# Shaping a minibinder against a DUF6968 protein

The surface this binder covers is a helix bearing exposed hydrophobic side chains, with strands along one side and loops and charged residues around the rim. It belongs to the target, a DUF6968 domain-containing protein from Hyphomicrobiales. The binder has 80 residues in three helices and meets the target mainly through the first two.

Target sequence: MVIATRVLKLRGDNAEIPIRIFAPVEAERSWECTFEIGWPQGVQRKRAAGADAVQALEFALRLIGTLLYSSDLHEAGRLMWDQPGRGYGFPVPNTIRDRLIGDDARLL

Starting binder: NNVPLSNEPKFLVLTIAGMAKQLIVSGQLSKSKVSEWIDLQLEALDIQKINGKDPAAEKKAIVKQMKKDIKEVLAKLLAQ

In silico complex, binder last:
């Protein structure tokens, strides 16, 4: 079940990059939060694991931020949420905080 | 097919190590459980299901290297 969505866009053609976050579910040894990033070349689907539903969700948000900032589209400056260079509103851990741009760097 | 892997694994290594450090410092993860916790994260991330080619051996080698790198980064973070 999708519980949250954010749509990023590509500069130039305004192609949409939907990000979908699913309700955390209890697995055998952890809680898991599935998320999807709808890249132009295909959907990237991954899960975060946590000790409870809240932790799984929190880690999912950080993993989404990590995957956005490590992407070729980010490196090419093509990825935008509202405007280019403003960031995407997803957190990352302190170990990659130096990569944040725009509002992500100021507010996260 | 994924984004080119050269940067994604490095960023994921740093993210997972950073999350592990925070859990250890807050008492939510014991050092003796770190190896199992890393396995849970890497399994959940579905890294082992790389489209295209792969043999299972190549995917397994990538995951093994990432776990090694996560432990190394975490050790440096904890030494501070």
């Amino acid at each position: 079940m999708v519980i949250a969505t954010r749509v990023l866009k590509l500069r130039g053609d305004n192609a949409e990059i939907p990000i979908r976050i699913f309700a955390p579910v209890e697995a055998e040894r952890s809680w898991e939060c599935t998320f999807e990033i709808g890249w132009p070349q295909g959907v990237q689907r991954k899960r975060a694991a946590g000790a409870d539903a809240v932790q799984a969700l929190e880690f999912a948000l950080r993993l989404i931020g990590t995957l956005l900032y490590s992407s070729d589209l980010h490196e090419a400056g093509r990825l935008m949420w509202d405007q280019p260079g403003r960031g995407y509103g997803f957190p990352v851990p302190n170990t990659i905080r130096d990569r944040l741009i725009g509002d992500d760097a100021r507010l996260l | 097919n994924n984004v080119p892997l050269s940067n994604e694994p490095k960023f994921l290594v740093l993210t997972i190590a950073g999350m592990a450090k925070q859990l250890i410092v807050s008492g939510q993860l014991s050092k003796s459980k770190v190896s199992e916790w890393i396995d849970l994260q890497l399994e959940a991330l579905d890294i082992q299901k790389i489209n295209g080619k792969d043999p299972a051996a190549e995917k397994k080698a990538i995951v093994k290297q990432m776990k090694k790198d996560i432990k190394e980064v975490l050790a440096k973070l904890l030494a501070q």

All structures and binding effects here are computed, so they are plausible estimates rather than measurements. Each variant is built on and compared with the reference, meaning the best design so far. Mutations are always in the binder.

## 1. Leu12Tyr and Leu40Glu

Leu12, in binder helix 1, rests on target Leu67, and Leu40, in helix 2, lies against target Arg29. The double variant is predicted to associate far less readily than the reference. No reliable bound arrangement emerges, so contacts cannot tell us which mutation is responsible.

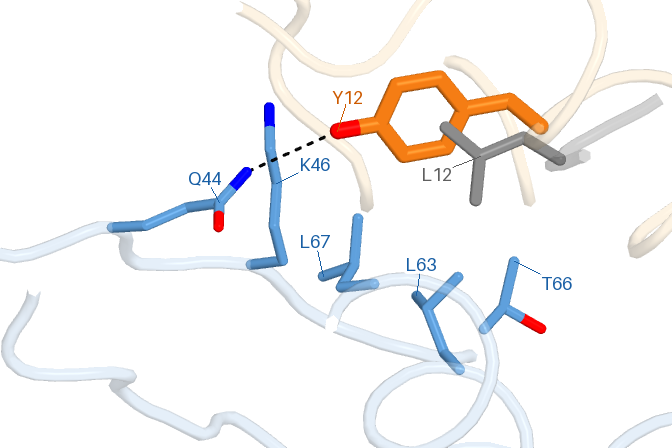
Leu12Tyr, with the old side chain in gray, the new one in orange, and target Gln44, Lys46, Leu63, Thr66 and Leu67 in blue. Only one of the repeated predictions is pictured each time, with dashes for its possible hydrogen bonds; the description keeps to bonds found in a majority of the models.

## 2. Glu8Leu and Leu12Ile

Both helix 1 residues touch target Leu67, and Glu8 also hydrogen-bonds to target Gln44. Together the mutations weaken predicted binding. The hydrogen bond is gone and both new side chains only graze the surface, so a looser fit may be the cause, though the two effects cannot be separated.

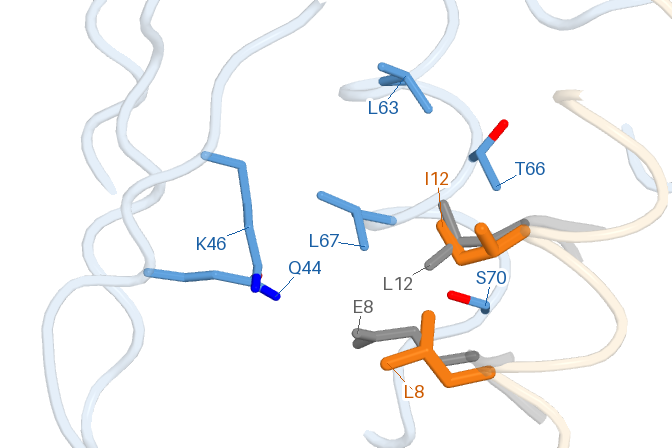
Glu8Leu and Leu12Ile near target Gln44, Leu63, Thr66, Leu67 and Ser70.

## 3. Gln28Leu

Gln28, in a binder loop, hydrogen-bonds to target Gln55. Leucine here neither helps nor hurts computed binding, and the reference stays. It makes no lasting contact, which suggests that the hydrogen bond adds little.

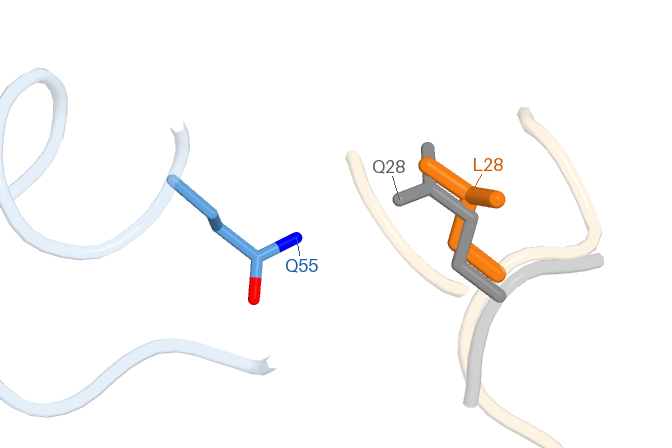
Gln28Leu shown with target Gln55.

## 4. Met19Phe

Met19, in helix 1, lies against target Phe59 and Arg62. The phenylalanine variant is expected to associate more readily and becomes the reference. The ring keeps both contacts and reaches target Leu63, while binder Ala44 gains a backbone hydrogen bond to target Arg47. A rigid aromatic side chain probably fills this largely hydrophobic patch better than flexible methionine.

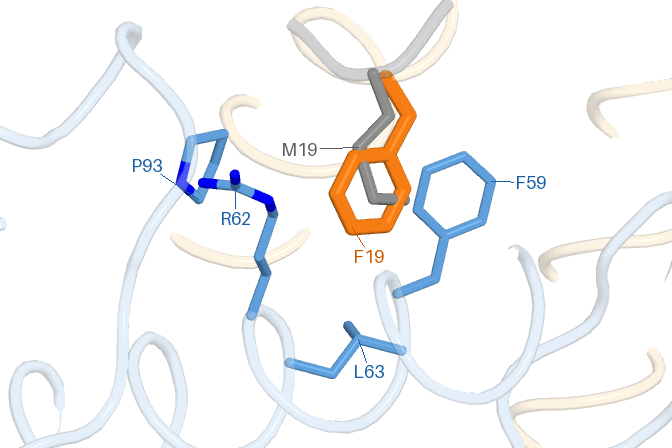
Met19Phe among target Phe59, Arg62, Leu63 and Pro93.

## 5. Thr15Leu

Thr15, in helix 1, hydrogen-bonds to target Thr66 and touches target Pro93. The mutation greatly weakens modelled binding. Leucine reaches further, to target Phe59, Arg62 and Leu63, but cannot make the hydrogen bond. Binder Glu8, Phe19 and Leu23 also lose contacts, so the larger residue probably disturbs the seating of the helix.

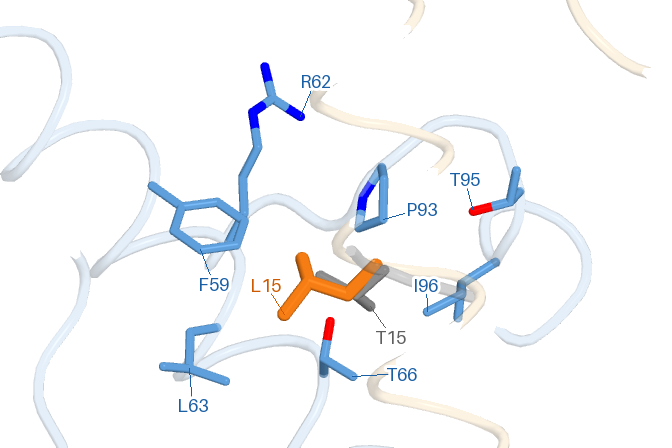
Thr15Leu facing target Phe59, Arg62, Leu63, Thr66 and Pro93.

## 6. Gln22Asn and Gln41Tyr

Gln22, in helix 1, brushes target Glu58 and Phe59, while Gln41, in helix 2, hydrogen-bonds to the backbone of target Ala49. The pair makes little difference to predicted binding and is not kept. Tyr41 retains the bond and adds packing against target Ala49 and Phe59, but Asn22 has no stable partner and binder Ala44 loses its packing against target Arg47. Gains and losses may cancel.

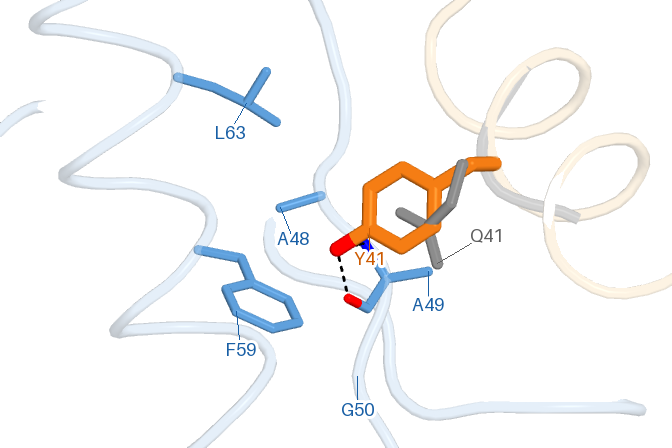
Gln41Tyr beside target Ala48, Ala49, Gly50, Phe59 and Leu63.

## 7. Phe11His and Leu23Phe

In helix 1, Phe11 nestles among target Thr66, Tyr69, Ser70, Ile96 and Arg99, and Leu23 meets target Phe59. This variant is predicted to associate much less readily. Its placement on the target is too uncertain to read contacts from. Histidine may be too polar, phenylalanine too bulky, or both.

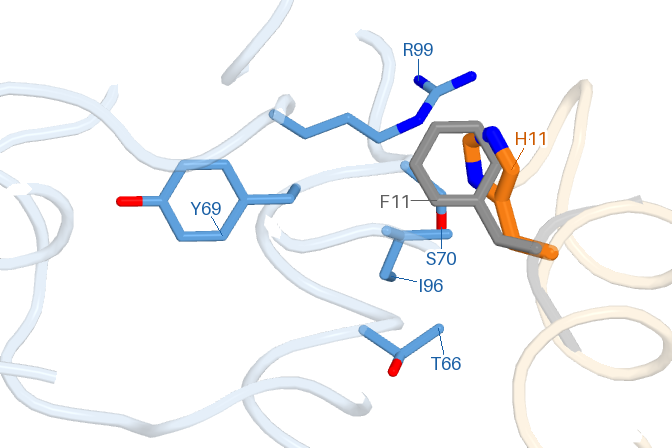
Phe11His with target Thr66, Tyr69, Ser70, Ile96 and Arg99.

## 8. Leu5Val and Phe19Trp

Leu5, in a binder loop, has no regular contact with the target, whereas Phe19 covers target Phe59, Arg62 and Leu63. The mutations sharply weaken computed binding. Val5 also stays clear, while Trp19 exchanges target Arg62 for Pro93. An oversized ring is the likelier cause, though it is not tested alone, and a new salt bridge from binder Glu8 to target Lys46 does not compensate.

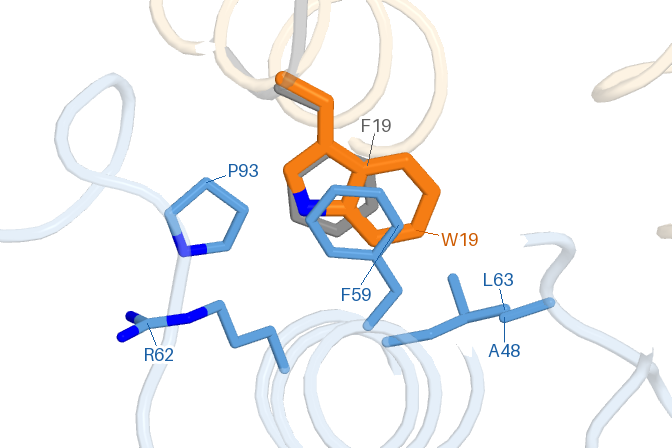
Phe19Trp among target Ala48, Phe59, Arg62, Leu63 and Pro93.

## 9. Leu12Ala

In the current reference, Leu12 only skims target Leu63, Thr66 and Leu67. Shortening it to alanine hurts predicted binding severely. Ala12 loses touch with the target, binder Glu8 lets go of target Gln44 and Leu67, and binder Phe19 leaves target Leu63. A lightly touching residue can apparently matter by holding its neighbours in place.

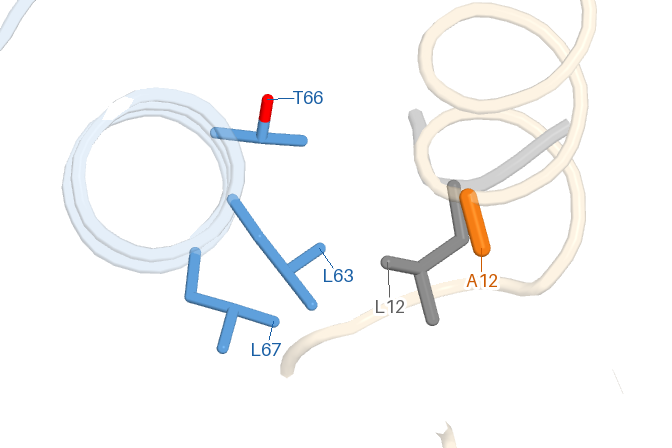
Leu12Ala opposite target Leu63, Thr66 and Leu67.

## 10. Phe19Ser

Serine replaces the ring that spans target Phe59, Arg62 and Leu63. The variant is expected to associate less readily than the reference. Of those partners Ser19 keeps only Phe59, and binder Leu23 and Gln28 lose their contacts. A small polar residue probably leaves the patch underfilled.

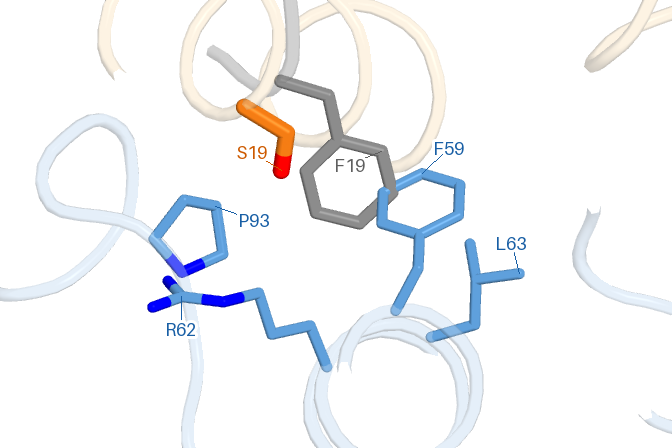
Phe19Ser with target Phe59, Arg62, Leu63 and Pro93.

## 11. Glu8His and Gln41Trp

Glu8 hydrogen-bonds to target Gln44 and touches Leu67, and binder Gln41 bonds to the backbone of target Ala49. The mutations leave modelled binding about as it is and are not carried forward. His8 merely grazes target Ser70. Trp41 keeps the bond and spreads over target Ala48, Ala49, Phe59 and Leu63, while nearby contacts rearrange. As with tyrosine, extra packing here comes with no net gain, although the second mutation could mask one.

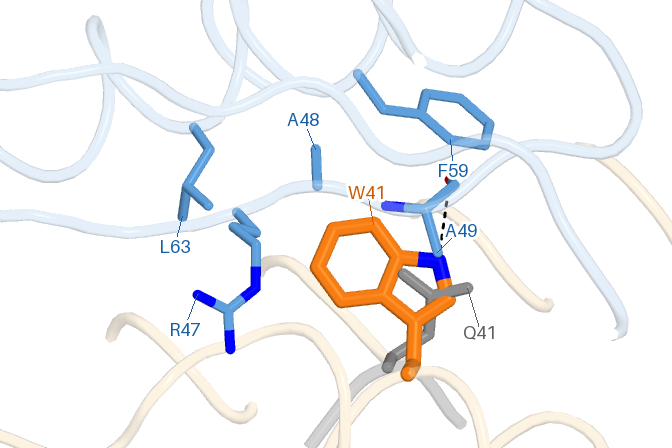
Gln41Trp beside target Arg47, Ala48, Ala49, Phe59 and Leu63.

## 12. Asn7Arg

Asn7, at the start of helix 1, lightly touches target Ser70 and Glu75. Arginine helps predicted binding and joins Phe19 in the reference. It packs against both residues, hydrogen-bonds to the backbone of target Ser70 and forms a salt bridge with target Asp72. Binder Glu36 also pairs with target Arg29. A long, positive side chain seems well suited to this acidic edge.

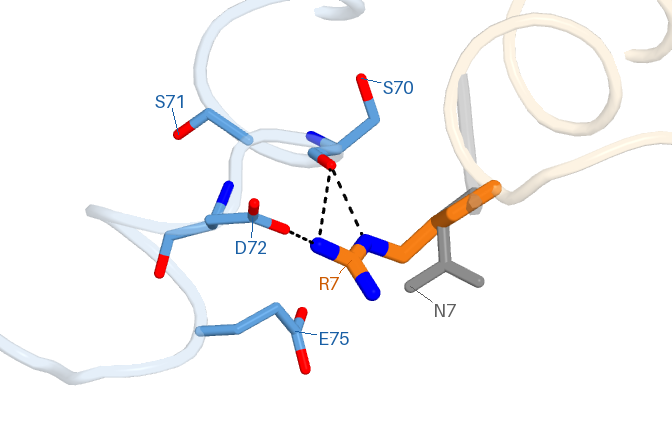
Asn7Arg near target Ser70, Ser71, Asp72 and Glu75.

## 13. Leu40Ile

Leu40, in helix 2, now rests on target Ser30. The isoleucine variant is computed to associate less readily. Ile40 lies against target Arg29 instead, a shift that does not by itself explain the loss.

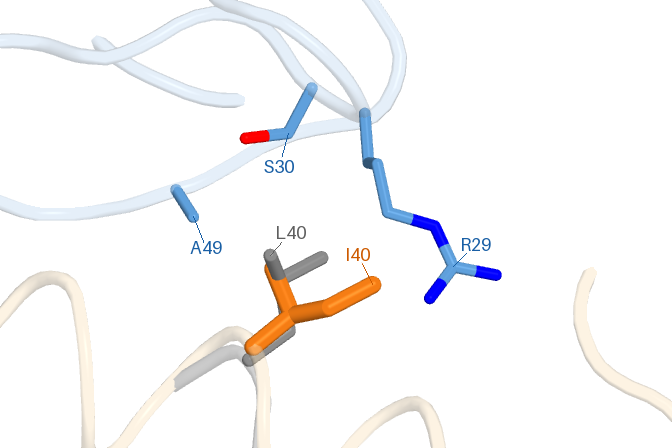
Leu40Ile beside target Arg29, Ser30 and Ala49.

## 14. Phe11Trp and Leu23Phe

Phe11 sits against target Tyr69, Ser70 and Arg99, and binder Leu23 against target Phe59. Enlarging both greatly weakens predicted binding, and no dependable complex is obtained. Variant 7 shares Leu23Phe, which makes it a suspect, but both variants also replace Phe11.

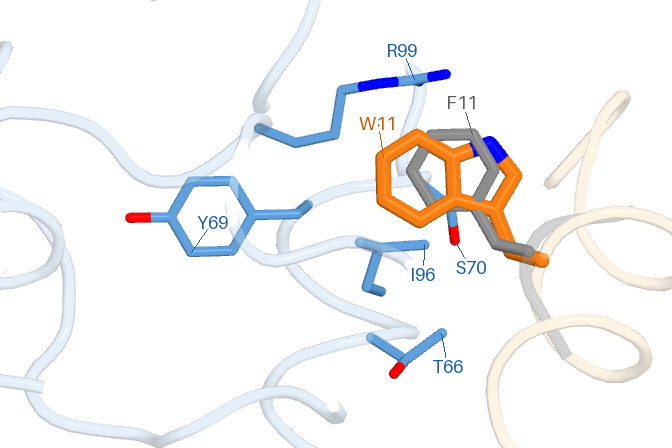
Phe11Trp with target Thr66, Tyr69, Ser70, Ile96 and Arg99.

## 15. Leu45Ala

Leu45, in helix 2, touches target Leu63 and makes a backbone hydrogen bond to target Lys46. Alanine hurts computed binding badly. That bond survives, but binder positions 45 and 19 both lose target Leu63, and binder Ala44 loses a backbone hydrogen bond to target Arg47. The leucine probably anchors helix 2 where the target's strand and helix meet.

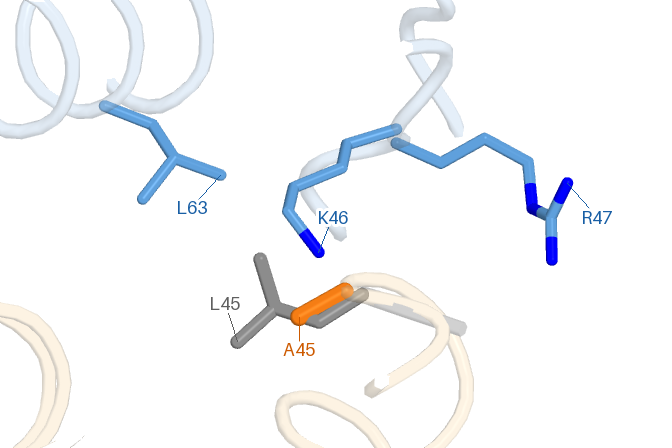
Leu45Ala near target Lys46, Arg47 and Leu63.

## 16. Gln22Glu and Leu40Ile

Gln22 has only glancing contact with target Glu58 and Phe59, and binder Leu40 rests on target Ser30. The variant is predicted to associate more readily, and both mutations enter the reference. Glu22 forms a salt bridge with target Arg62, while Ile40 again meets target Arg29. Since Leu40Ile alone is unfavourable in the same background, the credit goes to Gln22Glu, most likely through that charge pair.

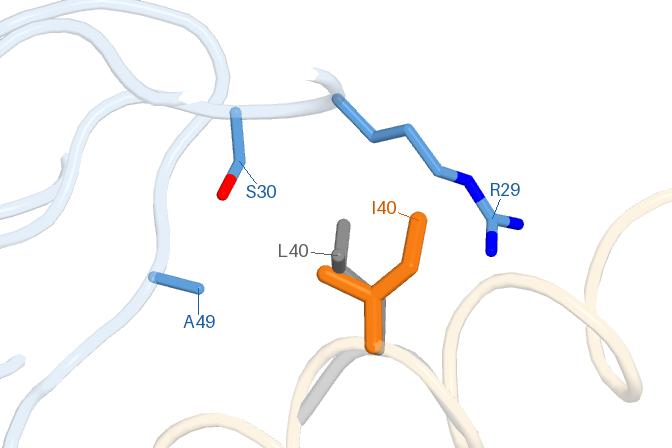
Leu40Ile shown with target Arg29, Ser30 and Ala49.

## 17. Ile40Gln

Ile40 lies against target Arg29. Glutamine leaves expected binding essentially unchanged, so isoleucine stays. Gln40 hardly reaches the arginine, suggesting that this packing is worth little.

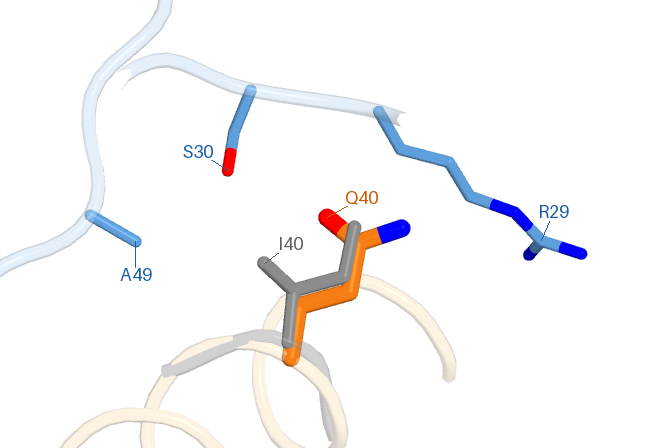
Ile40Gln beside target Arg29, Ser30 and Ala49.

## 18. Glu22Ile and Leu45Phe

Glu22 pairs with target Arg62, and binder Leu45 contacts target Lys46 and Leu63. Changing both hurts predicted binding greatly. Ile22 has no lasting partner. Phe45 extends to target Leu67 and takes over the backbone pairing with target Arg47 from binder Ala44, while binder Leu12 and Thr15 lose packing. The missing salt bridge and crowding by the ring may both contribute.

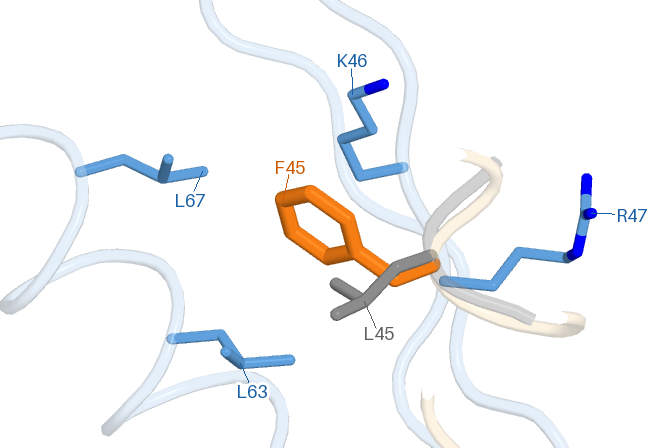
Leu45Phe among target Lys46, Arg47, Leu63 and Leu67.

## What this target wants from a binder

The best design is variant 16, which carries Asn7Arg, Met19Phe, Gln22Glu and Leu40Ile. It is predicted to bind far better than the start, with a confidently modelled interface.

Final binder: NNVPLSREPKFLVLTIAGFAKELIVSGQLSKSKVSEWIDIQLEALDIQKINGKDPAAEKKAIVKQMKKDIKEVLAKLLAQ

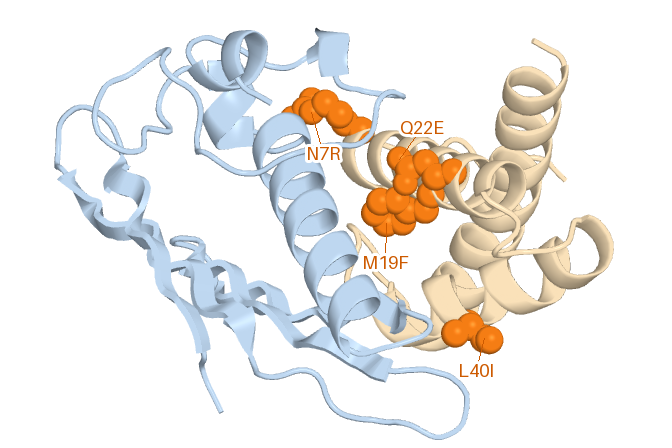
The whole final complex, with the target in pale blue, the binder in pale orange and the side chains that differ from the start as orange spheres.

The predictions favour a closely fitted hydrophobic centre over target Phe59, Leu63 and Leu67, supplied by phenylalanine at binder position 19 and leucines at 12 and 45. Position 15 suits a small hydrogen-bonding threonine facing target Thr66. Binder Phe11 and Leu23 are best retained, although they are only ever changed together. Around this centre the predictions reward complementary charge, with binder Arg7 facing target Asp72 and binder Glu22 facing target Arg62.

Binder positions 28 and 41 appear more tolerant, though every residue tried at 41 keeps the bond to target Ala49. At position 40, leucine is favoured over isoleucine in the direct comparison, and glutamine matches isoleucine. The predictions argue against shrinking positions 12, 19 or 45, against leucine at 15 and, less certainly, against larger rings at 19, 23 or 45. Touching more of the target seems to be of little use when it displaces the neighbouring contacts.